The surface covered by this nanobody lies on a DUF4354 family protein from Pseudomonas and is made mostly of β-strands. It presents valine, phenylalanine, threonine and isoleucine side chains, with charged groups among them and in the adjoining loops. All structures and shifts in binding described here are computed, and none has been confirmed by measurement.

The target sequence is: MKNAMALTLAGLLAAPSLGFAAAPDAVMVFARQGDKGSVSVGDKHFRTQAFKVRLVNAAKSEISLKNSCLVAQSAAGQSFRLDTVDEELTADTLKPGASVEGDAIFASEDDAVYGASLVRLSDRCK

The starting nanobody is: QVQLQESGGGLVQAGGSLRLSCAASGFTARPFVTGWYRQAPGKEREFVAAIFSDGSPNYADSVKGRFTISRDNAKNTVYLQMNSLKPEDTAVYYCAALTLTAGGRTEYWGQGTQVTVSS

Predicted structure:
Amino acid sequence: MKNAMALTLAGLLAAPSLGFAAAPDAVMVFARQGDKGSVSVGDKHFRTQAFKVRLVNAAKSEISLKNSCLVAQSAAGQSFRLDTVDEELTADTLKPGASVEGDAIFASEDDAVYGASLVRLSDRCK
Amino acid sequence: QVQLQESGGGLVQAGGSLRLSCAASGFTARPFVTGWYRQAPGKEREFVAAIFSDGSPNYADSVKGRFTISRDNAKNTVYLQMNSLKPEDTAVYYCAALTLTAGGRTEYWGQGTQVTVSS
């Protein structure tokens, strides 16, 4: 029975929750595709993809979202930055067990954003 | 309630400069783009410049190199620096913002500010 010792060490060293859990690892993100759209400004044209997003803090401590951002991603691995988001999804913190829900809209200058199929939180927001 | 308030218009001699400001308030979602349109008497409203949510600018060919758009996020204000002004730049300048919604968009417009360039 060696799994108990390995689990103890791996659990301790692999815990993504330092004393202060990083928001991308501790927040559950639920998303489904909404409407597609397009918009033109001057000579630029954009395609848009909405998602209905729900963020859930399943941890037992309050989590900061201040340095986190929503990213949409295609099956091919292309990522799309959030363009527009409902106010409910802009909270700086999320209390234990709390959830927030709203629309998030992502855009690209081509139709690549229509291939976006999942949404995640990222700590690389630049 | 969303408001866009323009300021900085006025009378200026050809070759001069003006800076227009567009102060925004009341948005529940960050605008996808904020920018400037202008309308001279008897003409259709035309695009001048815009700044997108990622900070990238876009300019009409007629103003490129003379006008610069910028944003101060702390003040929720977009600026249009207009240099080397020509009589052809005389118009009412409107600030506009566009927000994306699920499946659509919403447009917001200011009341306009007059710019007059005398020769």

Numbering is sequential along each chain and follows no antibody scheme. In the starting model, Phe32 of the binder's CDR1 rests against target Val39, Phe46 and Asp83, while its neighbour Val33 meets target Val41 and framework Phe47 meets target Gly42. CDR2 contributes Phe52, Ser53 and Asn58, and CDR3 contributes Leu98, Leu100, Ala102 and Arg105. Each mutant is made from the baseline, the best binder design so far, and is compared with it.

With Ser53 to Glu in CDR2 and Arg105 to Phe in CDR3, predicted binding goes down. In the baseline, the serine hydrogen-bonds to target Asp83 and the arginine lies against target Val39. The mutant cannot be placed reliably, so its contacts are unknown. A carboxylate facing Asp83 could be repelled, but either change may be responsible.

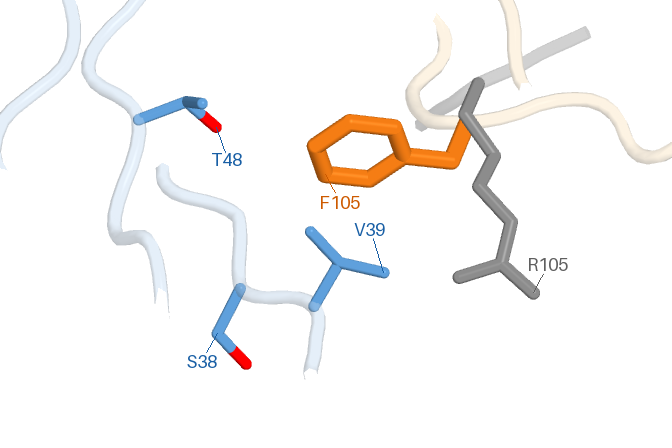
Binder Arg105 to Phe beside target Ser38, Val39 and Thr48, with the old side chain gray, the new one orange and the target's residues blue. Here and below, any dashes link polar atoms that lie close in one sampled model; the discussion ignores those that don't recur across predictions.

Swapping in Asn58 to Asp in CDR2 and Arg105 to Trp in CDR3 is predicted to leave a weaker binder. Asn58 hydrogen-bonds to target Asp43 and the backbone of target Val41, and leans on target Lys44. The mutant has no dependable pose. Aspartate lacks the amide's hydrogen-bond donor and would bring negative charge toward Asp43, a plausible cost that cannot be separated from the tryptophan's effect.

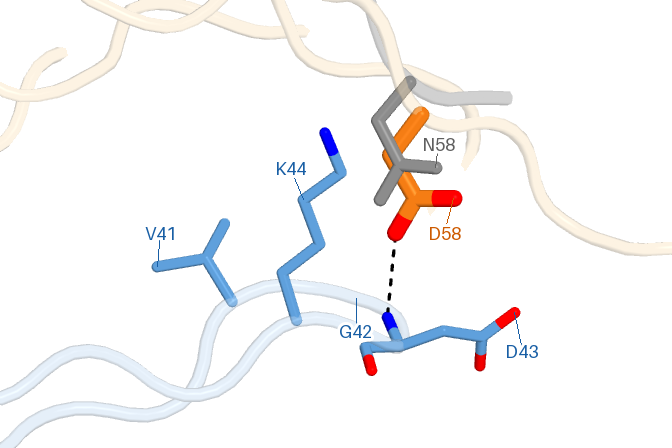
Binder Asn58 to Asp with target Val41, Gly42, Asp43 and Lys44.

For the mutant combining Phe32 to Met in CDR1 with Arg105 to Gly, computed affinity falls. Both original side chains touch target Val39. Methionine trades a flat ring for a flexible chain, and glycine has no side chain, so that valine may be less well covered. The modelled complex is too uncertain to confirm this.

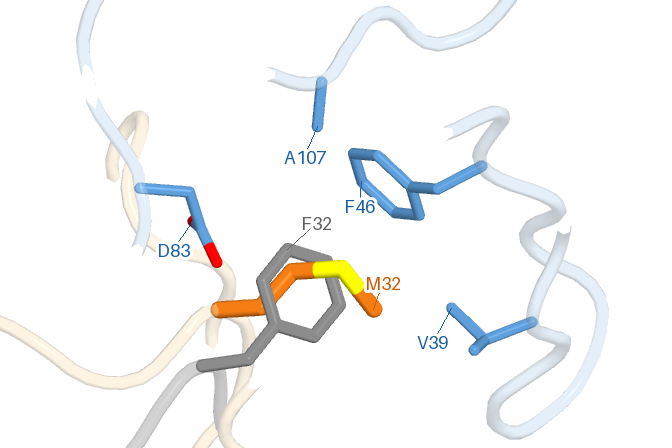
Binder Phe32 to Met with target Val39, Phe46, Asp83 and Ala107.

Given Phe52 to Tyr in CDR2 and Leu100 to Asp in CDR3, the mutant is expected to fall short of the baseline. Phe52 sits against target Val41, Lys44 and Phe46, and Leu100 against target Thr48 and Ile105. No trustworthy arrangement emerges for the mutant. Burying a charge against isoleucine is likely to be costly, though the tyrosine hydroxyl could also contribute.

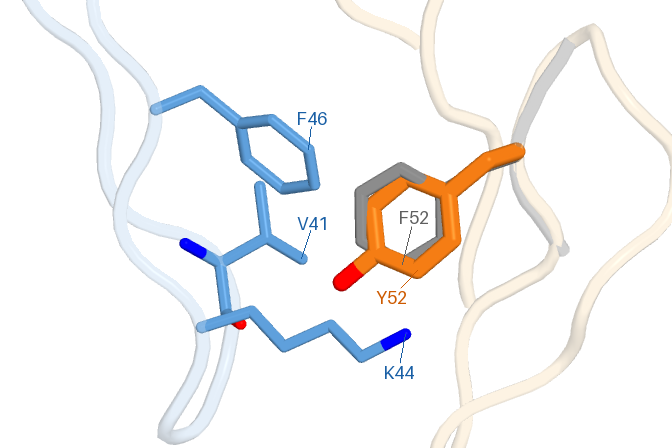
Binder Phe52 to Tyr, laid onto the baseline's pose, with target Val41, Lys44 and Phe46.

Under Phe52 to Asn and Asn58 to Gln, both in CDR2, modelled binding is impaired. The original residues share the target stretch around Val41 and Lys44. Asparagine at 52 removes a broad nonpolar face, and glutamine at 58 carries the amide one carbon farther out, perhaps beyond good hydrogen-bonding geometry. Both readings are tentative, since the mutant's position on the target is unresolved.

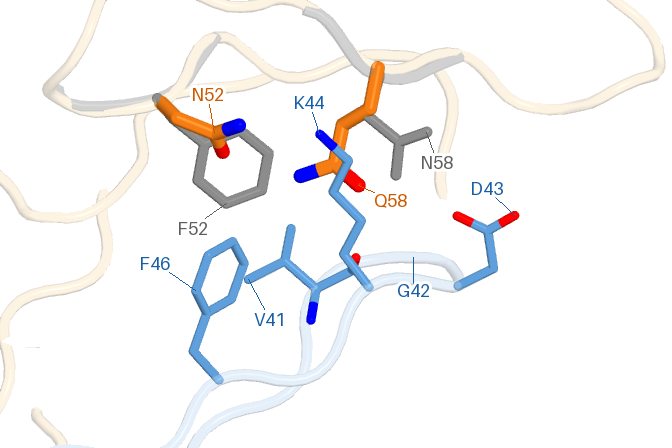
Binder Asn58 to Gln and Phe52 to Asn, laid onto the baseline's pose, with target Val41, Gly42, Asp43, Lys44 and Phe46.

The thing to know about Ser53 to Thr with Arg105 to His is that the pair greatly strengthens the predicted interaction. Threonine only grazes target Asp83, where serine makes a hydrogen bond, and histidine lies on target Val39 as arginine does. These contacts do not explain so large a gain. A compact, mostly neutral ring may suit the valine's surroundings, but neither change is tested alone. Both enter the baseline.

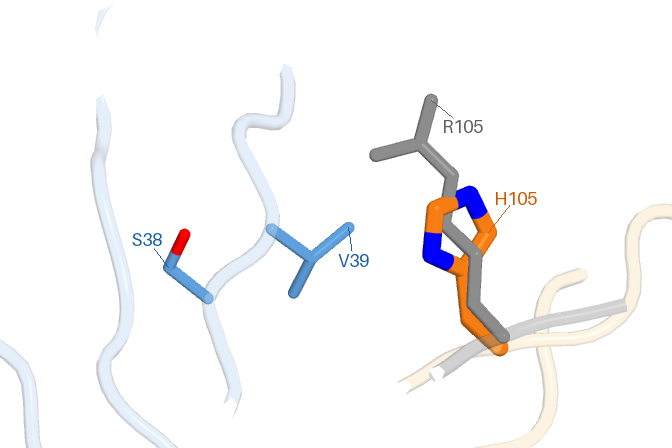
Binder Arg105 to His with target Ser38 and Val39.

With Val33 to Ile in CDR1, predicted binding goes down. Either side chain rests on target Val41, so the extra carbon finds no new partner. The contacts show no cause for the loss, although the space may already be filled by valine.

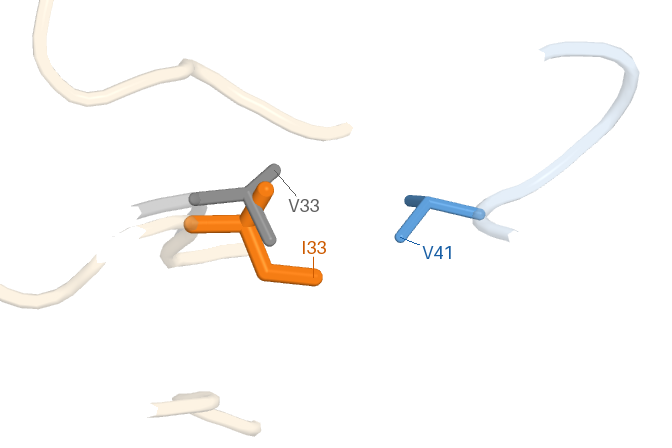
Binder Val33 to Ile with target Val41.

Swapping in Pro57 to Ile in CDR2 and Gly103 to Ser in CDR3 is expected to give a weaker binder. Proline has no lasting target contact, and isoleucine merely brushes target Lys44. Glycine skims target Asp35, Lys36 and Gly37, whereas serine skims only Asp35, and binder Ala102 settles against target Asp103. These small shifts explain little. Proline and glycine both have unusual backbone preferences, so the cost may lie in loop shape.

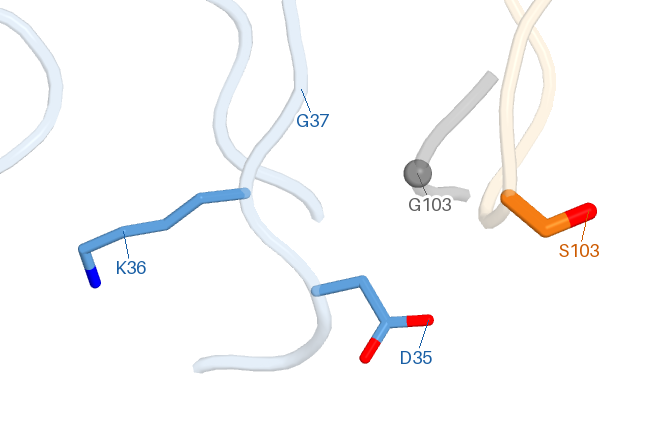
Binder Gly103 to Ser with target Asp35, Lys36 and Gly37.

For the Leu98 to Ile mutant in CDR3, computed affinity rises. Both isomers press on target Val39, but with isoleucine, binder Phe32 also closes onto that valine, regaining a contact seen in the starting design. Branching nearer the backbone probably lets these nonpolar groups fit together better at the same volume. Ile98 is carried forward.

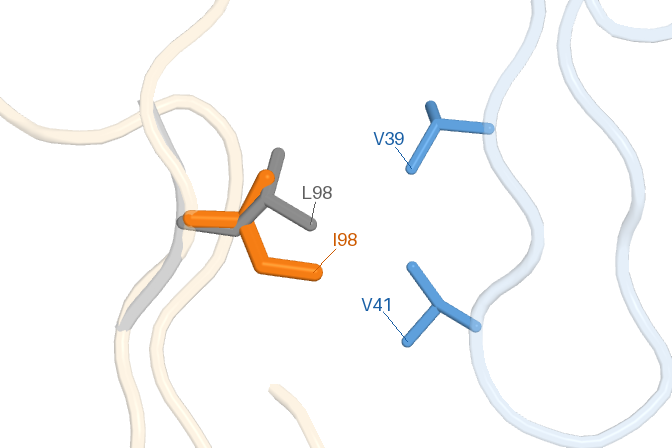
Binder Leu98 to Ile with target Val39 and Val41.

Given Val33 to Tyr in CDR1, the mutant is expected to bind less well than the baseline. The ring meets target Val41, just as valine does, and gains nothing further. Together with the isoleucine result, this suggests that position 33 has little room for added bulk.

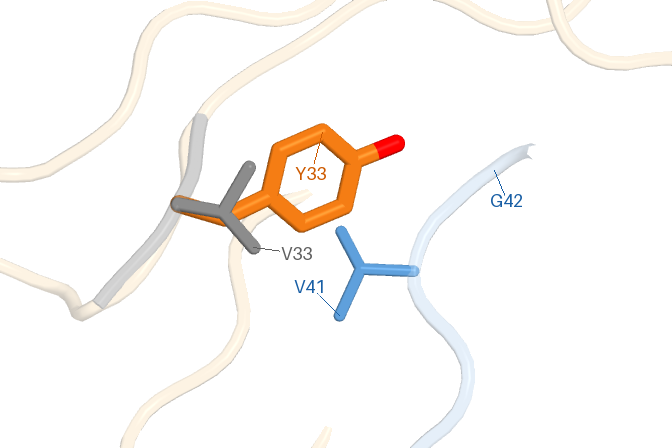
Binder Val33 to Tyr with target Val41 and Gly42.

Under Phe52 to Leu in CDR2 and Ile98 to Val in CDR3, modelled binding is impaired. Leucine keeps the contact with target Phe46 but loses target Val41, and the shortened residue 98 scarcely reaches target Val39. Binder Phe32 picks up target Ala107, while binder Asn58 loses its hydrogen bond to target Asp43. Trimming both side chains seems to leave the nonpolar centre underfilled, though their shares of the loss are unknown.

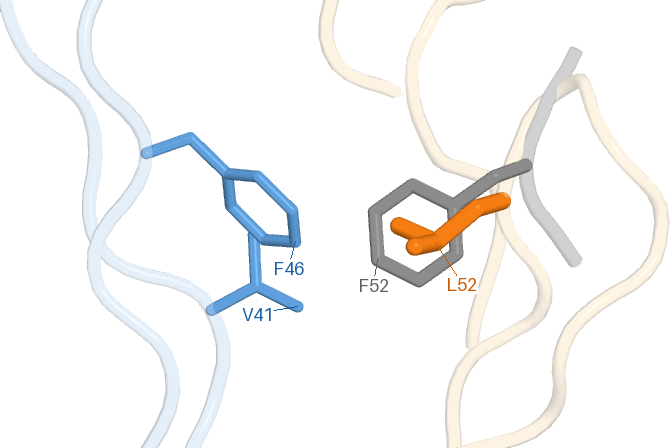
Binder Phe52 to Leu with target Val41 and Phe46.

Taken together, Thr53 to Ser and Asp54 to Ser in CDR2 leave the predicted interaction about as it is. Serine at 53 replaces faint contacts with target Arg81 and Asp83 by a hydrogen bond to Asp83. Serine at 54 gives up a salt bridge to target Arg81 and finds no steady partner. The gain and loss may cancel, or both may be small. The baseline keeps Thr53 and Asp54.

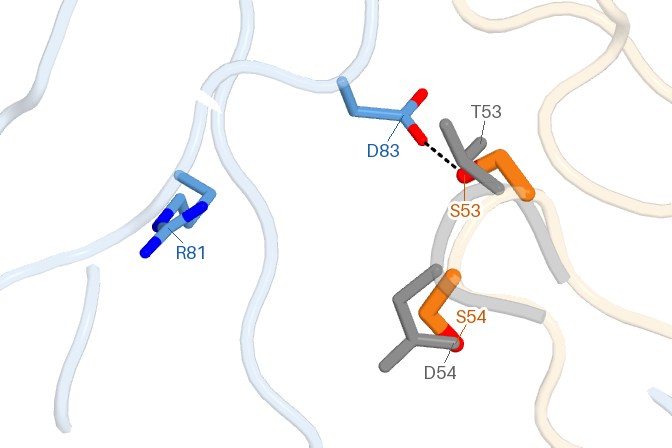
Binder Thr53 to Ser and Asp54 to Ser with target Arg81 and Asp83.

With Val33 to His in CDR1 and Ala102 to Tyr in CDR3, predicted binding goes down sharply. Histidine stays on target Val41. Where alanine makes only glancing contacts, tyrosine spreads over target Gly34, Asp35, Ala50, Lys52 and Asp103, but the hydrogen bond from binder Asn58 to target Asp43 disappears. Crowding at 33 would agree with the other changes there, although the tyrosine could also be shifting the binder. Touching more of the target does not ensure a better fit.

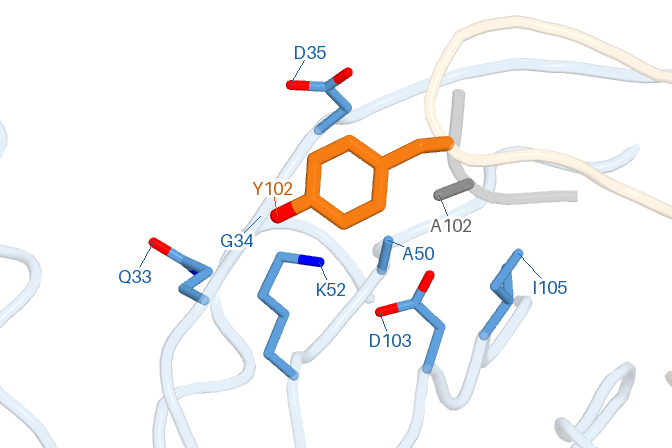
Binder Ala102 to Tyr with target Gly34, Asp35, Ala50, Lys52 and Asp103.

Swapping in Phe52 to Trp and Thr53 to Ser in CDR2 is predicted to make a stronger binder. The indole retains target Val41 and Phe46 and extends to target Val39 and Lys44, while serine restores the hydrogen bond to target Asp83. Binder Phe32 gains target Thr48 and Ala107, binder Phe47 gains target Val41, and binder His105 leaves target Val39. The larger ring plausibly fills the nonpolar patch more completely, though the serine may help as well. Both changes pass into the baseline.

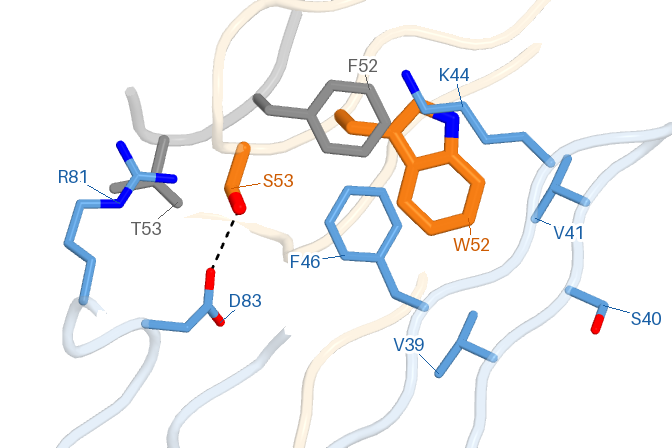
Binder Phe52 to Trp and Thr53 to Ser with target Val39, Val41, Lys44, Phe46 and Asp83.

For the mutant with Phe32 to Thr in CDR1 and Asp54 to Glu in CDR2, computed affinity falls steeply. Threonine keeps target Phe46 and Asp83, even hydrogen-bonding to the latter, but loses target Val39, Thr48 and Ala107. Glutamate presses on target Phe46 and Arg81, which aspartate only brushes, and forms a salt bridge with target Lys44 while nearing the like charge of target Glu109. Binder Trp52 gains target Ser40, and binder Leu100 exchanges target Asp83 for Val39. The new polar contacts may fail to repay the missing ring, and repulsion may add to the cost.

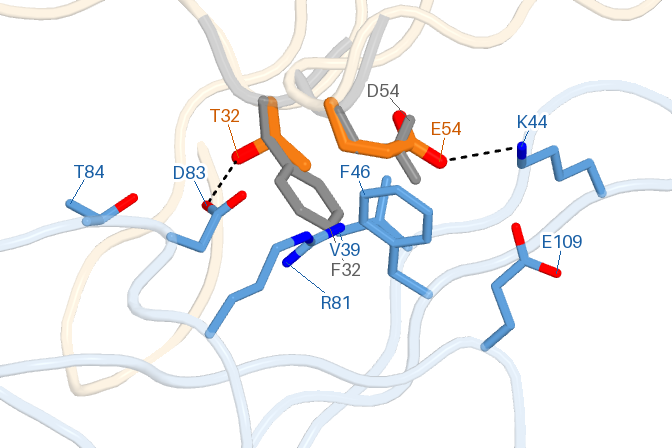
Binder Phe32 to Thr and Asp54 to Glu with target Val39, Lys44, Phe46, Arg81, Asp83 and Glu109.

Given Ser53 to Asn in CDR2 and Ala102 to Glu in CDR3, the mutant is expected to fall short of the baseline. Asparagine preserves the hydrogen bond to target Asp83. Glutamate lies against target Asp103 as alanine does, but now two negative charges sit close together. That repulsion is the likelier cause, though the paired changes leave it unproven.

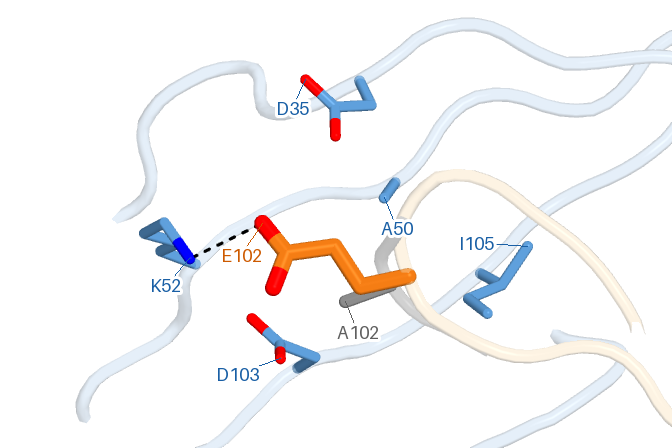
Binder Ala102 to Glu with target Asp35, Ala50, Lys52, Asp103 and Ile105.

Under Phe32 to Leu in CDR1, modelled binding is severely impaired. Leucine holds target Val39 and Phe46 but no longer reaches target Thr48, Asp83 or Ala107. Because this change stands alone, the loss belongs to position 32. Nonpolar character is apparently insufficient without the breadth of the ring, a reading that also fits the methionine and threonine mutants.

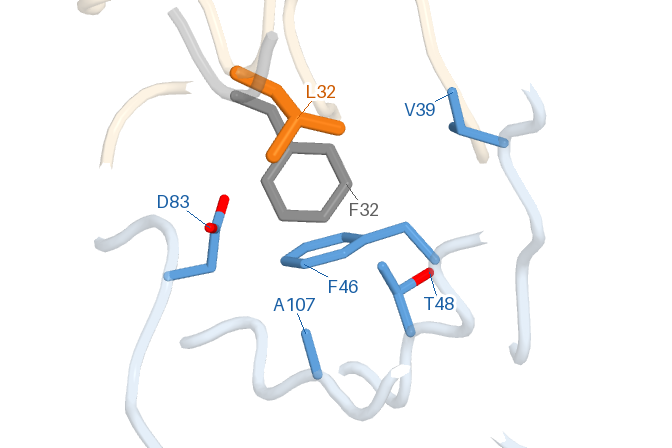
Binder Phe32 to Leu with target Val39, Phe46, Thr48, Asp83 and Ala107.

The best design overall carries Phe52 to Trp, Leu98 to Ile and Arg105 to His, with position 53 back at serine. Its interface is modelled with confidence, and it is predicted to bind far better than the starting nanobody.

Its sequence is: QVQLQESGGGLVQAGGSLRLSCAASGFTARPFVTGWYRQAPGKEREFVAAIWSDGSPNYADSVKGRFTISRDNAKNTVYLQMNSLKPEDTAVYYCAAITLTAGGHTEYWGQGTQVTVSS

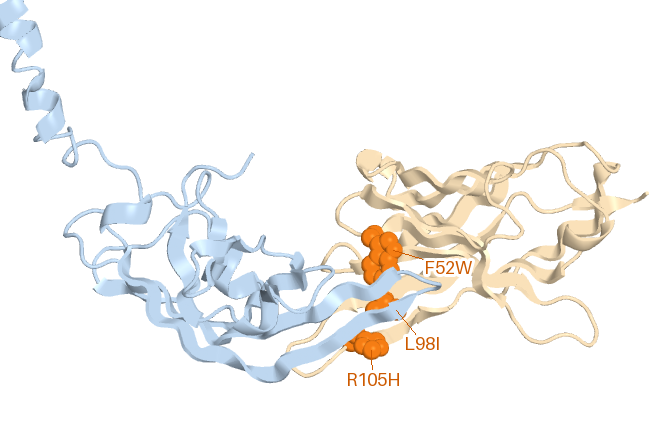
The whole final complex, with the target pale blue, the binder pale orange and the side chains that differ from the start as orange spheres.

The predictions favor a binder that closely covers the target's Val39, Val41 and Phe46. On the binder, this means phenylalanine at 32, a broad aromatic such as tryptophan at 52, isoleucine at 98 and a compact valine at 33, with Leu100 lying over target Thr48 and Ile105. Histidine at 105 accompanies a large predicted gain, but its own part is uncertain, and it no longer rests on Val39 in the final model.

Around this centre, the favored design uses small, neutral hydrogen-bonding residues: Ser53 for target Asp83, Ser56 for target Lys44, and Asn58 for target Asp43 and the Val41 backbone. The clearest things to avoid in the binder are loss of the ring at 32 and added bulk at 33. Paired changes argue more tentatively against smaller side chains at 52 and 98, tyrosine at 102, replacement of Pro57 and Gly103, and negative charge at 53, 58, 100 or 102, where it would face the target's own aspartates or its nonpolar surface.